Scientist: The target is a VOC domain-containing protein from the Nitrospinae/Tectomicrobia group: MDFSFDHVHLICRDVKGMAEFFERVFGGERILDDPDFHGAPNIVVRVGAAKVFCRGVRPNEKPGPSCGGSVMGLDHFSFTVEDTREAAEFVRARGARFIREPGPSGLGGRWTAYIQAPEEVRIELSQRTI

The starting binder is a nanobody: QVQLQESGGGLVQPGGSLRLSCSASGSLSNIHAMGWYRQALGKQRELVANIFSSGETYYIDSVKGRFTISRDNAKNMVYLQMNSLKPEDTAVYFCNAMIRIGSYGSKFTDYWGQGTQVTVSS

Predicted complex (target, then binder):
């Protein structure tokens, strides 16, 4: 049996804006635009090997509120980068806002940075291990 | 390799218009986005507008409704129509091409033009 990570799933107030953010900031490729995925729009953006589902709220769905700080369960997700400082400048030039600037505070002293995505989504840039 | 050449900058009064052009040549098959960035004196280069290979566009809030990015694929040109110009739009404007390299699209390289000065005088 062989498992691999497929996607993260985001329920968004602004589906187009979330998808555009990944296209702009991370160079994501929009691979699907479904206006009615079980009653709500869904745009899938591929970033490297990973997919991000940017889905709207369905008619009978009542998602919990967004939280601006640490949350129990899924707090954030991360993209691996070869050079965190270089990647930080790449995304900053594209309008990314930092929660935490690049620094060596990651696991094993790895350089990480934290980026504020739309709708309280938090994204880590994490240095690739040698 | 991608080569970018800008034109259309100049001096204009507040409320005026300019159209920037960017001619692209070289290996153009893997473009993810083309766009315009600007750098005001003493500030970092910042994104102004993008047009993606998907056809989607993006504008920073300060230029929405005043600036329009477009492309002409037959001529390999990207344009920035700038209307209702303000003194705070004064900057060097750079054309950018963001090229996807690598198998899974996880690596990019940027190509830049030389820049064209836009000055909005009071």
């Amino acid at each position: 049996m062989d498992f691999s990570f497929d996607h993260v799933h985001l329920i968004c107030r602004d589906v187009k804006g979330m998808a555009e953010f990944f296209e702009r900031v991370f160079g994501g490729e929009r691979i699907l635009d479904d206006p009615d995925f079980h009653g709500a729009p869904n745009i899938v953006v591929r970033v490297g090997a990973a997919k991000v589902f940017c889905r709207g709220v369905r008619p009978n769905e009542k998602p919990g509120p967004s939280c601006g700080g640490s949350v129990m369960g899924l707090d954030h997700f991360s993209f691996t980068v070869e050079d965190t400082r270089e990647a930080a400048e790449f995304v900053r030039a594209r309008g990314a806002r930092f929660i935490r600037e690049p620094g060596p505070s990651g696991l094993g002293g790895r350089w990480t940075a934290y980026i504020q995505a739309p709708e309280e989504v938090r994204i880590e840039l994490s240095q690739r291990t040698i | 390799q991608v080569q970018l050449q800008e034109s259309g900058g100049g001096l204009v009064q507040p409320g005026g218009s300019l159209r920037l052009s960017c001619s692209a040549s070289g290996s153009l098959s893997n473009i993810h986005a083309m766009g315009w960035y600007r750098q005001a004196l003493g500030k970092q280069r910042e994104l102004v507008a993008n047009i993606f290979s998907s056809g989607e566009t993006y504008y920073i809030d300060s230029v929405k409704g005043r600036f329009t990015i477009s492309r002409d694929n037959a001529k390999n040109m990207v344009y920035l129509q700038m209307n209702s110009l303000k003194p705070e739009d004064t900057a060097v404007y750079f054309c950018n091409a963001m090229i996807r390299i690598g198998s899974y699209g996880s690596k990019f390289t940027d190509y830049w033009g030389q820049g064209t000065q836009v000055t909005v005088s009071s």

Where do they meet?

Colleague: The site spans two helical stretches of the target, one carrying E20, E23 and R24 and the other F90, A93 and R94, along with a loop at G27. The structures and binding effects here are all computed, so they are plausible estimates rather than measurements. Numbering runs sequentially along each chain, without an antibody scheme.

The binder's CDR2 covers the first stretch with F52, S54 and Y58, while H32 of CDR1 reaches the backbone of target E23. The second is met by M98, F108 and D110 of CDR3, and by framework residues Y37 and L47. Each mutant is compared with the reference, meaning the best design so far.

Scientist: What happens with Y to F at position 58 of the binder, together with R to S at position 100?

Colleague: The pair is predicted to be damaging. In the reference, Y58 rests against target E20 and R24, and R100 in CDR3 hydrogen-bonds to the backbone of target G27. Phenylalanine keeps the ring but drops the hydroxyl, and serine has far less reach than arginine. The mutant has no reliable modelled placement, and either substitution could be responsible.

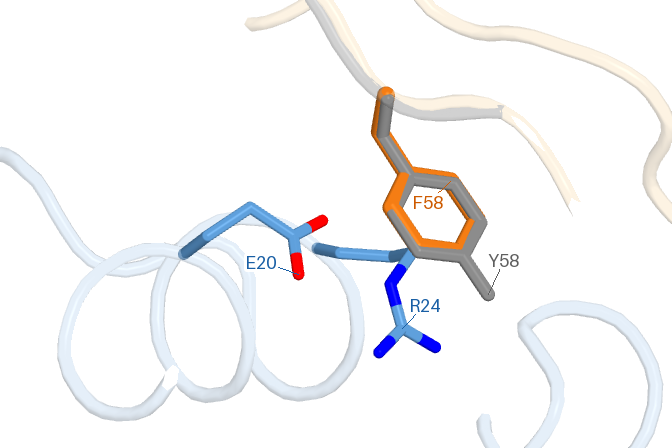
Y to F at position 58, overlaid on the reference pose near target E20 and R24, with the old side chain gray, the new one orange and target residues blue. Throughout, dashed lines are the polar contacts of just the one model drawn; some don't hold up in repeat predictions, and the text doesn't count them.

Scientist: And Y to E at position 58 alone?

Colleague: That mutant is predicted to bind much more weakly. Its contacts are uncertain, but it removes the ring lying across target E20 and R24 and puts a negative charge near E20. Any attraction to R24 apparently fails to compensate.

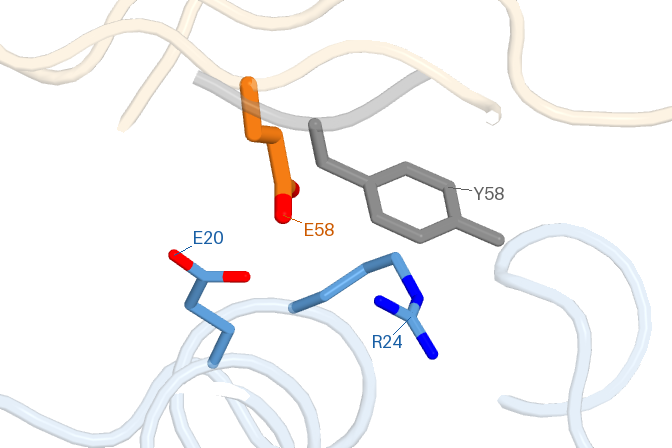
Y to E at position 58, with target E20 and R24.

Scientist: How about H to N at position 32 with M to L at position 98?

Colleague: Together they are computed to be strongly unfavorable. Binder H32 normally hydrogen-bonds to the backbone of target E23 and touches G27, while binder M98 lies against target F90. The shorter asparagine might miss that bond, or branched leucine might fit differently from flexible methionine. With no dependable pose, this mutant cannot separate the two.

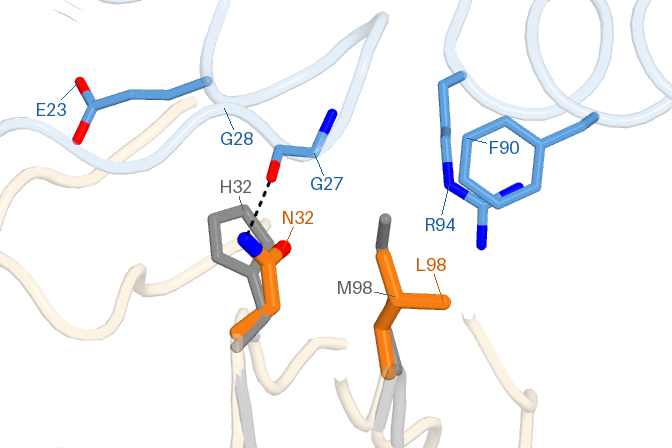
H to N at position 32 and M to L at position 98, with target E23, G27, G28, F90 and R94.

Scientist: What of Y to Q at position 58 plus D to E at position 110?

Colleague: Much weaker binding is predicted. Glutamine gives up the aromatic face next to target E20 and R24. Binder D110 forms a salt bridge with target R94, and although glutamate keeps the charge, its extra methylene could misalign the pair. The new arrangement is unresolved, so neither substitution takes the blame alone.

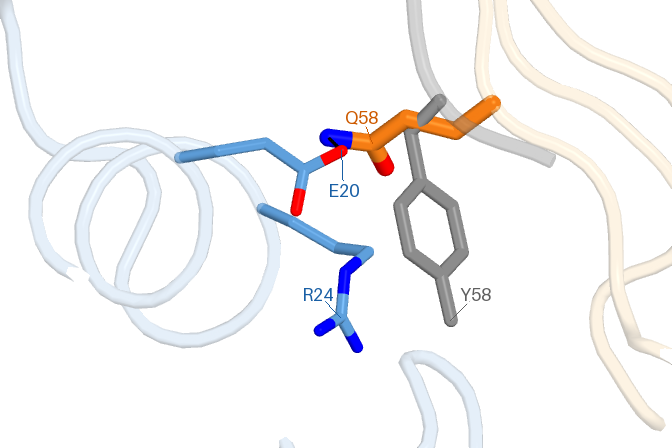
Y to Q at position 58, beside target E20 and R24.

Scientist: Suppose the only substitution is D to P at position 110.

Colleague: It is predicted to be severely damaging. Proline cannot form the salt bridge to target R94, and it also restricts the backbone, which could reshape CDR3. Both explanations are inferences, since the mutant settles into no convincing pose.

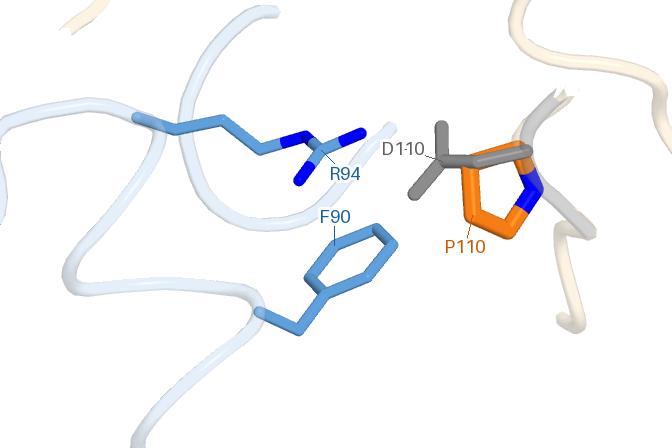
D to P at position 110, overlaid on the reference pose, with target F90 and R94.

Scientist: What about Y to F at position 58, now with R to T at position 100?

Colleague: This combination is computed to be highly unfavorable. Threonine, like serine, is probably too short to replace arginine at the backbone of target G27. The penalty is larger than for the serine pair, perhaps because a side chain branched close to the backbone suits this loop poorly, but there are no trustworthy contacts to confirm that.

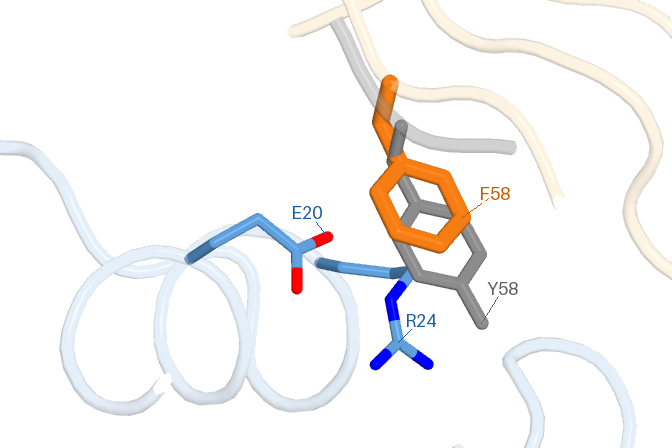
Y to F at position 58, with target E20 and R24.

Scientist: And R to W at position 100 by itself?

Colleague: The prediction is far weaker binding. Tryptophan is large, but its rigid ring is a poor imitation of a flexible chain tipped with hydrogen-bond donors. Its placement is uncertain, though losing the bond to target G27 is a plausible cause. The starting design is still the reference.

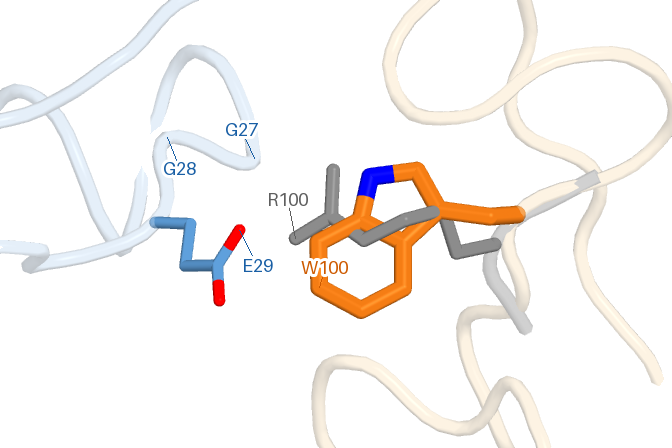
R to W at position 100, with target G27, G28 and E29.

Scientist: What comes of E to S at position 56 with Y to W at position 58?

Colleague: This mutant is predicted to bind more tightly, and both substitutions enter the reference. Binder E56 gives up its packing and salt bridge with target R30, while S56 hydrogen-bonds to target E23 and binder S54 now touches R30. W58 lies against target E20 and R24, as tyrosine does.

The broader ring may cover more of the hydrocarbon portions of those charged side chains, and serine removes a negative charge near E23. Either or both could supply the gain.

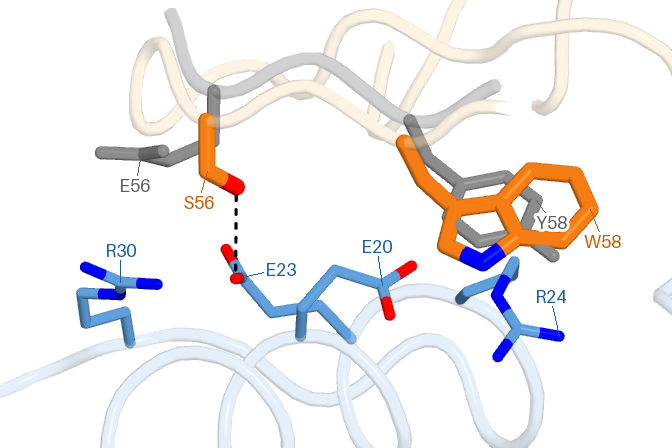
Y to W at position 58 and E to S at position 56, with target E20, E23, R24 and R30.

Scientist: From there, what does W to S at position 58 do?

Colleague: It is predicted to be very damaging. Serine is too small to span target E20 and R24 as tryptophan does, and no clear binding pose emerges. Together with the glutamate mutant, this suggests that the position needs a broad packing surface, even though its partners are charged.

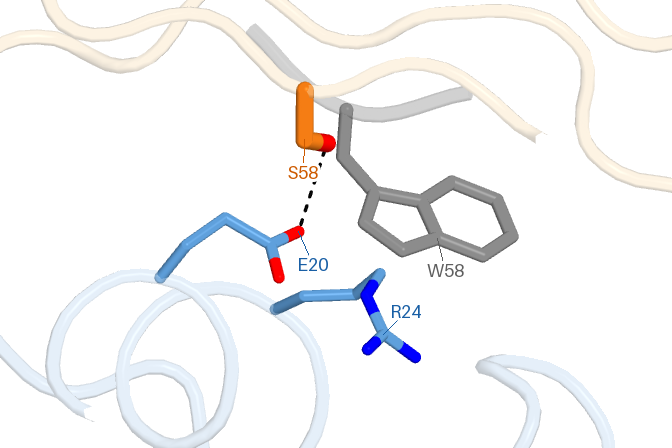
W to S at position 58, with target E20 and R24.

Scientist: How does S to D at position 54 fare alongside R to L at position 100?

Colleague: The pair is computed to be strongly unfavorable. In the reference, binder S54 hydrogen-bonds to target E23 and touches R30, so aspartate could set one carboxylate against another. Leucine's side chain cannot hydrogen-bond to target G27. Both are plausible costs, but the mutant cannot be placed reliably and their shares are unknown.

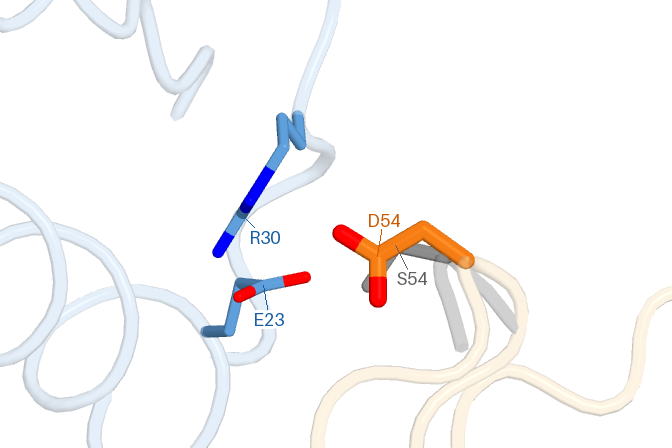
S to D at position 54, overlaid on the reference pose, with target E23 and R30.

Scientist: And D to W at position 110?

Colleague: That mutant is predicted to bind far more weakly. A bulky neutral ring replaces the acid paired with target R94, leaving the pose in doubt. Proline and tryptophan are very different replacements, so their shared penalty points toward the missing salt bridge.

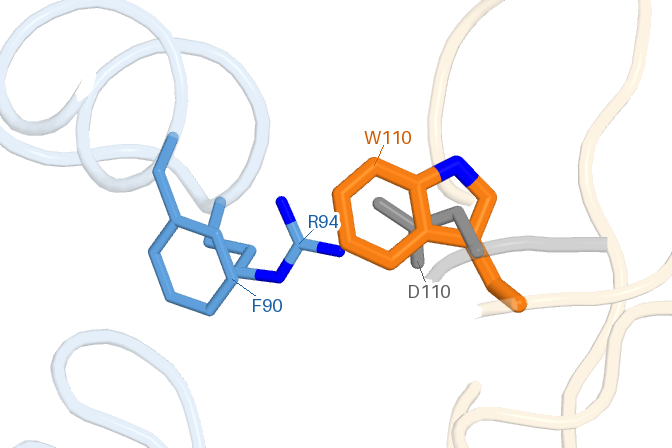
D to W at position 110, with target F90 and R94.

Scientist: What about F to V at position 108?

Colleague: It is predicted to be advantageous, and V108 is carried forward. Valine touches target G27 and F90, just as phenylalanine does, and the contact changes lie elsewhere. Binder Y37 gains packing and a hydrogen bond with target R94, and recovers its starting contact with A93. Meanwhile, binder S54 and S56 lose their hydrogen bonds to target E23, and S54 leaves target R30.

The smaller hydrophobic side chain may let the nanobody settle toward the helix bearing R94, which would be worth more than the serine contacts it sacrifices.

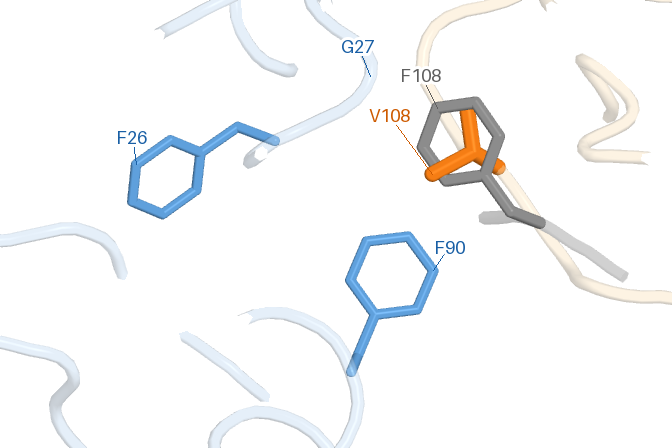
F to V at position 108, with target F26, G27 and F90.

Scientist: And F to Y at position 52?

Colleague: That is computed to be favorable, so Y52 joins the reference. The ring stays against target E23 and R24, and the residue gains a hydrogen bond to target E20. The likely benefit is that the added hydroxyl reaches a nearby acceptor at no cost to the existing packing.

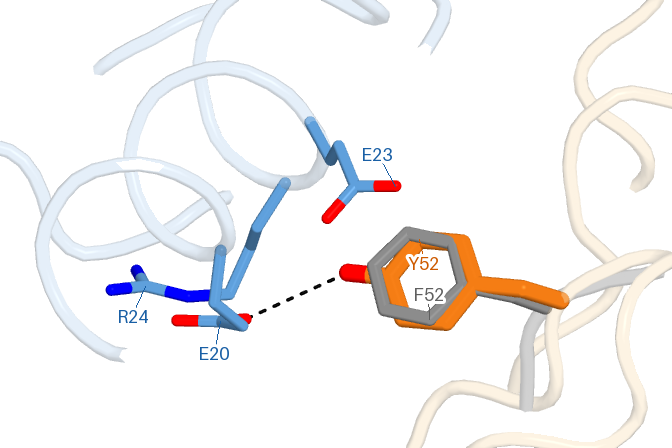
F to Y at position 52, with target E20, E23 and R24.

Scientist: What does I to T at position 101 do?

Colleague: It is predicted to be tolerated, with essentially no change, and the reference keeps I101. Neither side chain makes a consistent target contact from this CDR3 position, which probably explains why the added polarity matters so little.

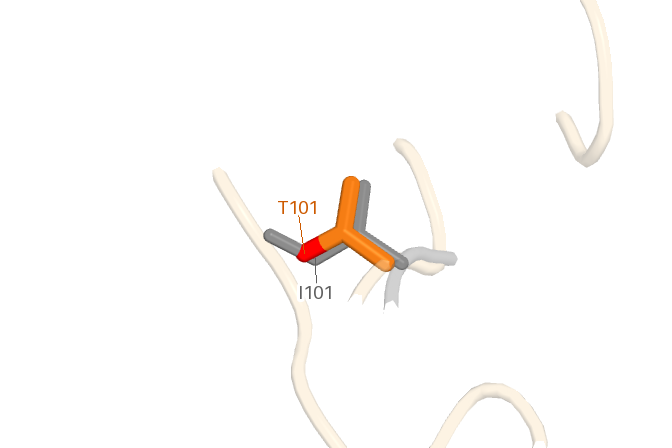
I to T at position 101, with no target residue near enough to be drawn.

Scientist: How about M to L at position 98 on its own?

Colleague: Predicted binding is about the same, so M98 stays. In the current reference, methionine touches target F90 and R94, whereas leucine touches only F90. Hydrophobic contact with that ring seems sufficient. This casts suspicion on H to N at position 32 in the earlier pair, although the surrounding design now differs.

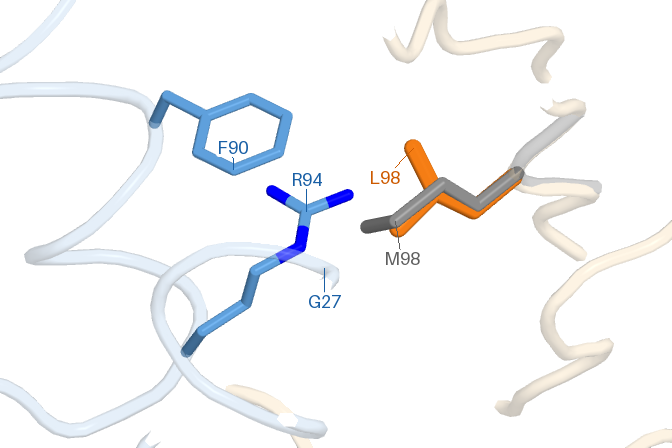
M to L at position 98, with target G27, F90 and R94.

Scientist: Which design is best overall?

Colleague: The one combining F to Y at position 52, E to S at position 56, Y to W at position 58 and F to V at position 108. It is predicted to bind much more tightly than the starting design, and its interface is modelled with confidence.

Its sequence is: QVQLQESGGGLVQPGGSLRLSCSASGSLSNIHAMGWYRQALGKQRELVANIYSSGSTWYIDSVKGRFTISRDNAKNMVYLQMNSLKPEDTAVYFCNAMIRIGSYGSKVTDYWGQGTQVTVSS

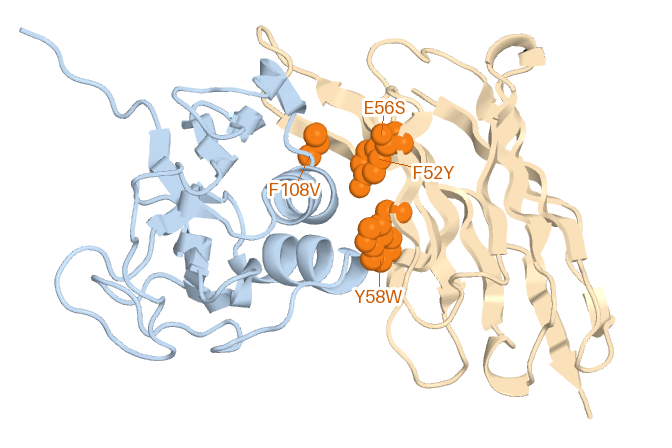
The whole final complex, with the target pale blue, the binder pale orange and the side chains that differ from the start as orange spheres.

Scientist: So what does this target want from a binder?

Colleague: Over target E20, E23 and R24, the predictions favor aromatic side chains: tyrosine at binder position 52 to pack and hydrogen-bond, and a broad ring at 58, with tryptophan favored in combination with serine at 56. They also favor keeping binder R100 and probably H32, which bond to the target backbone at G27 and E23, respectively.

Around target F90 and R94, they favor a compact hydrophobic residue at binder position 108, methionine or leucine at 98, and aspartate at 110 for the salt bridge. Framework Y37 and L47 support that side through packing and hydrogen bonds, though neither is varied here.

The predictions argue against a small or acidic residue at binder position 58, against losing the charge at 110, and against replacing arginine at 100. An acid at 54 is also suspect, but that rests on a double mutant.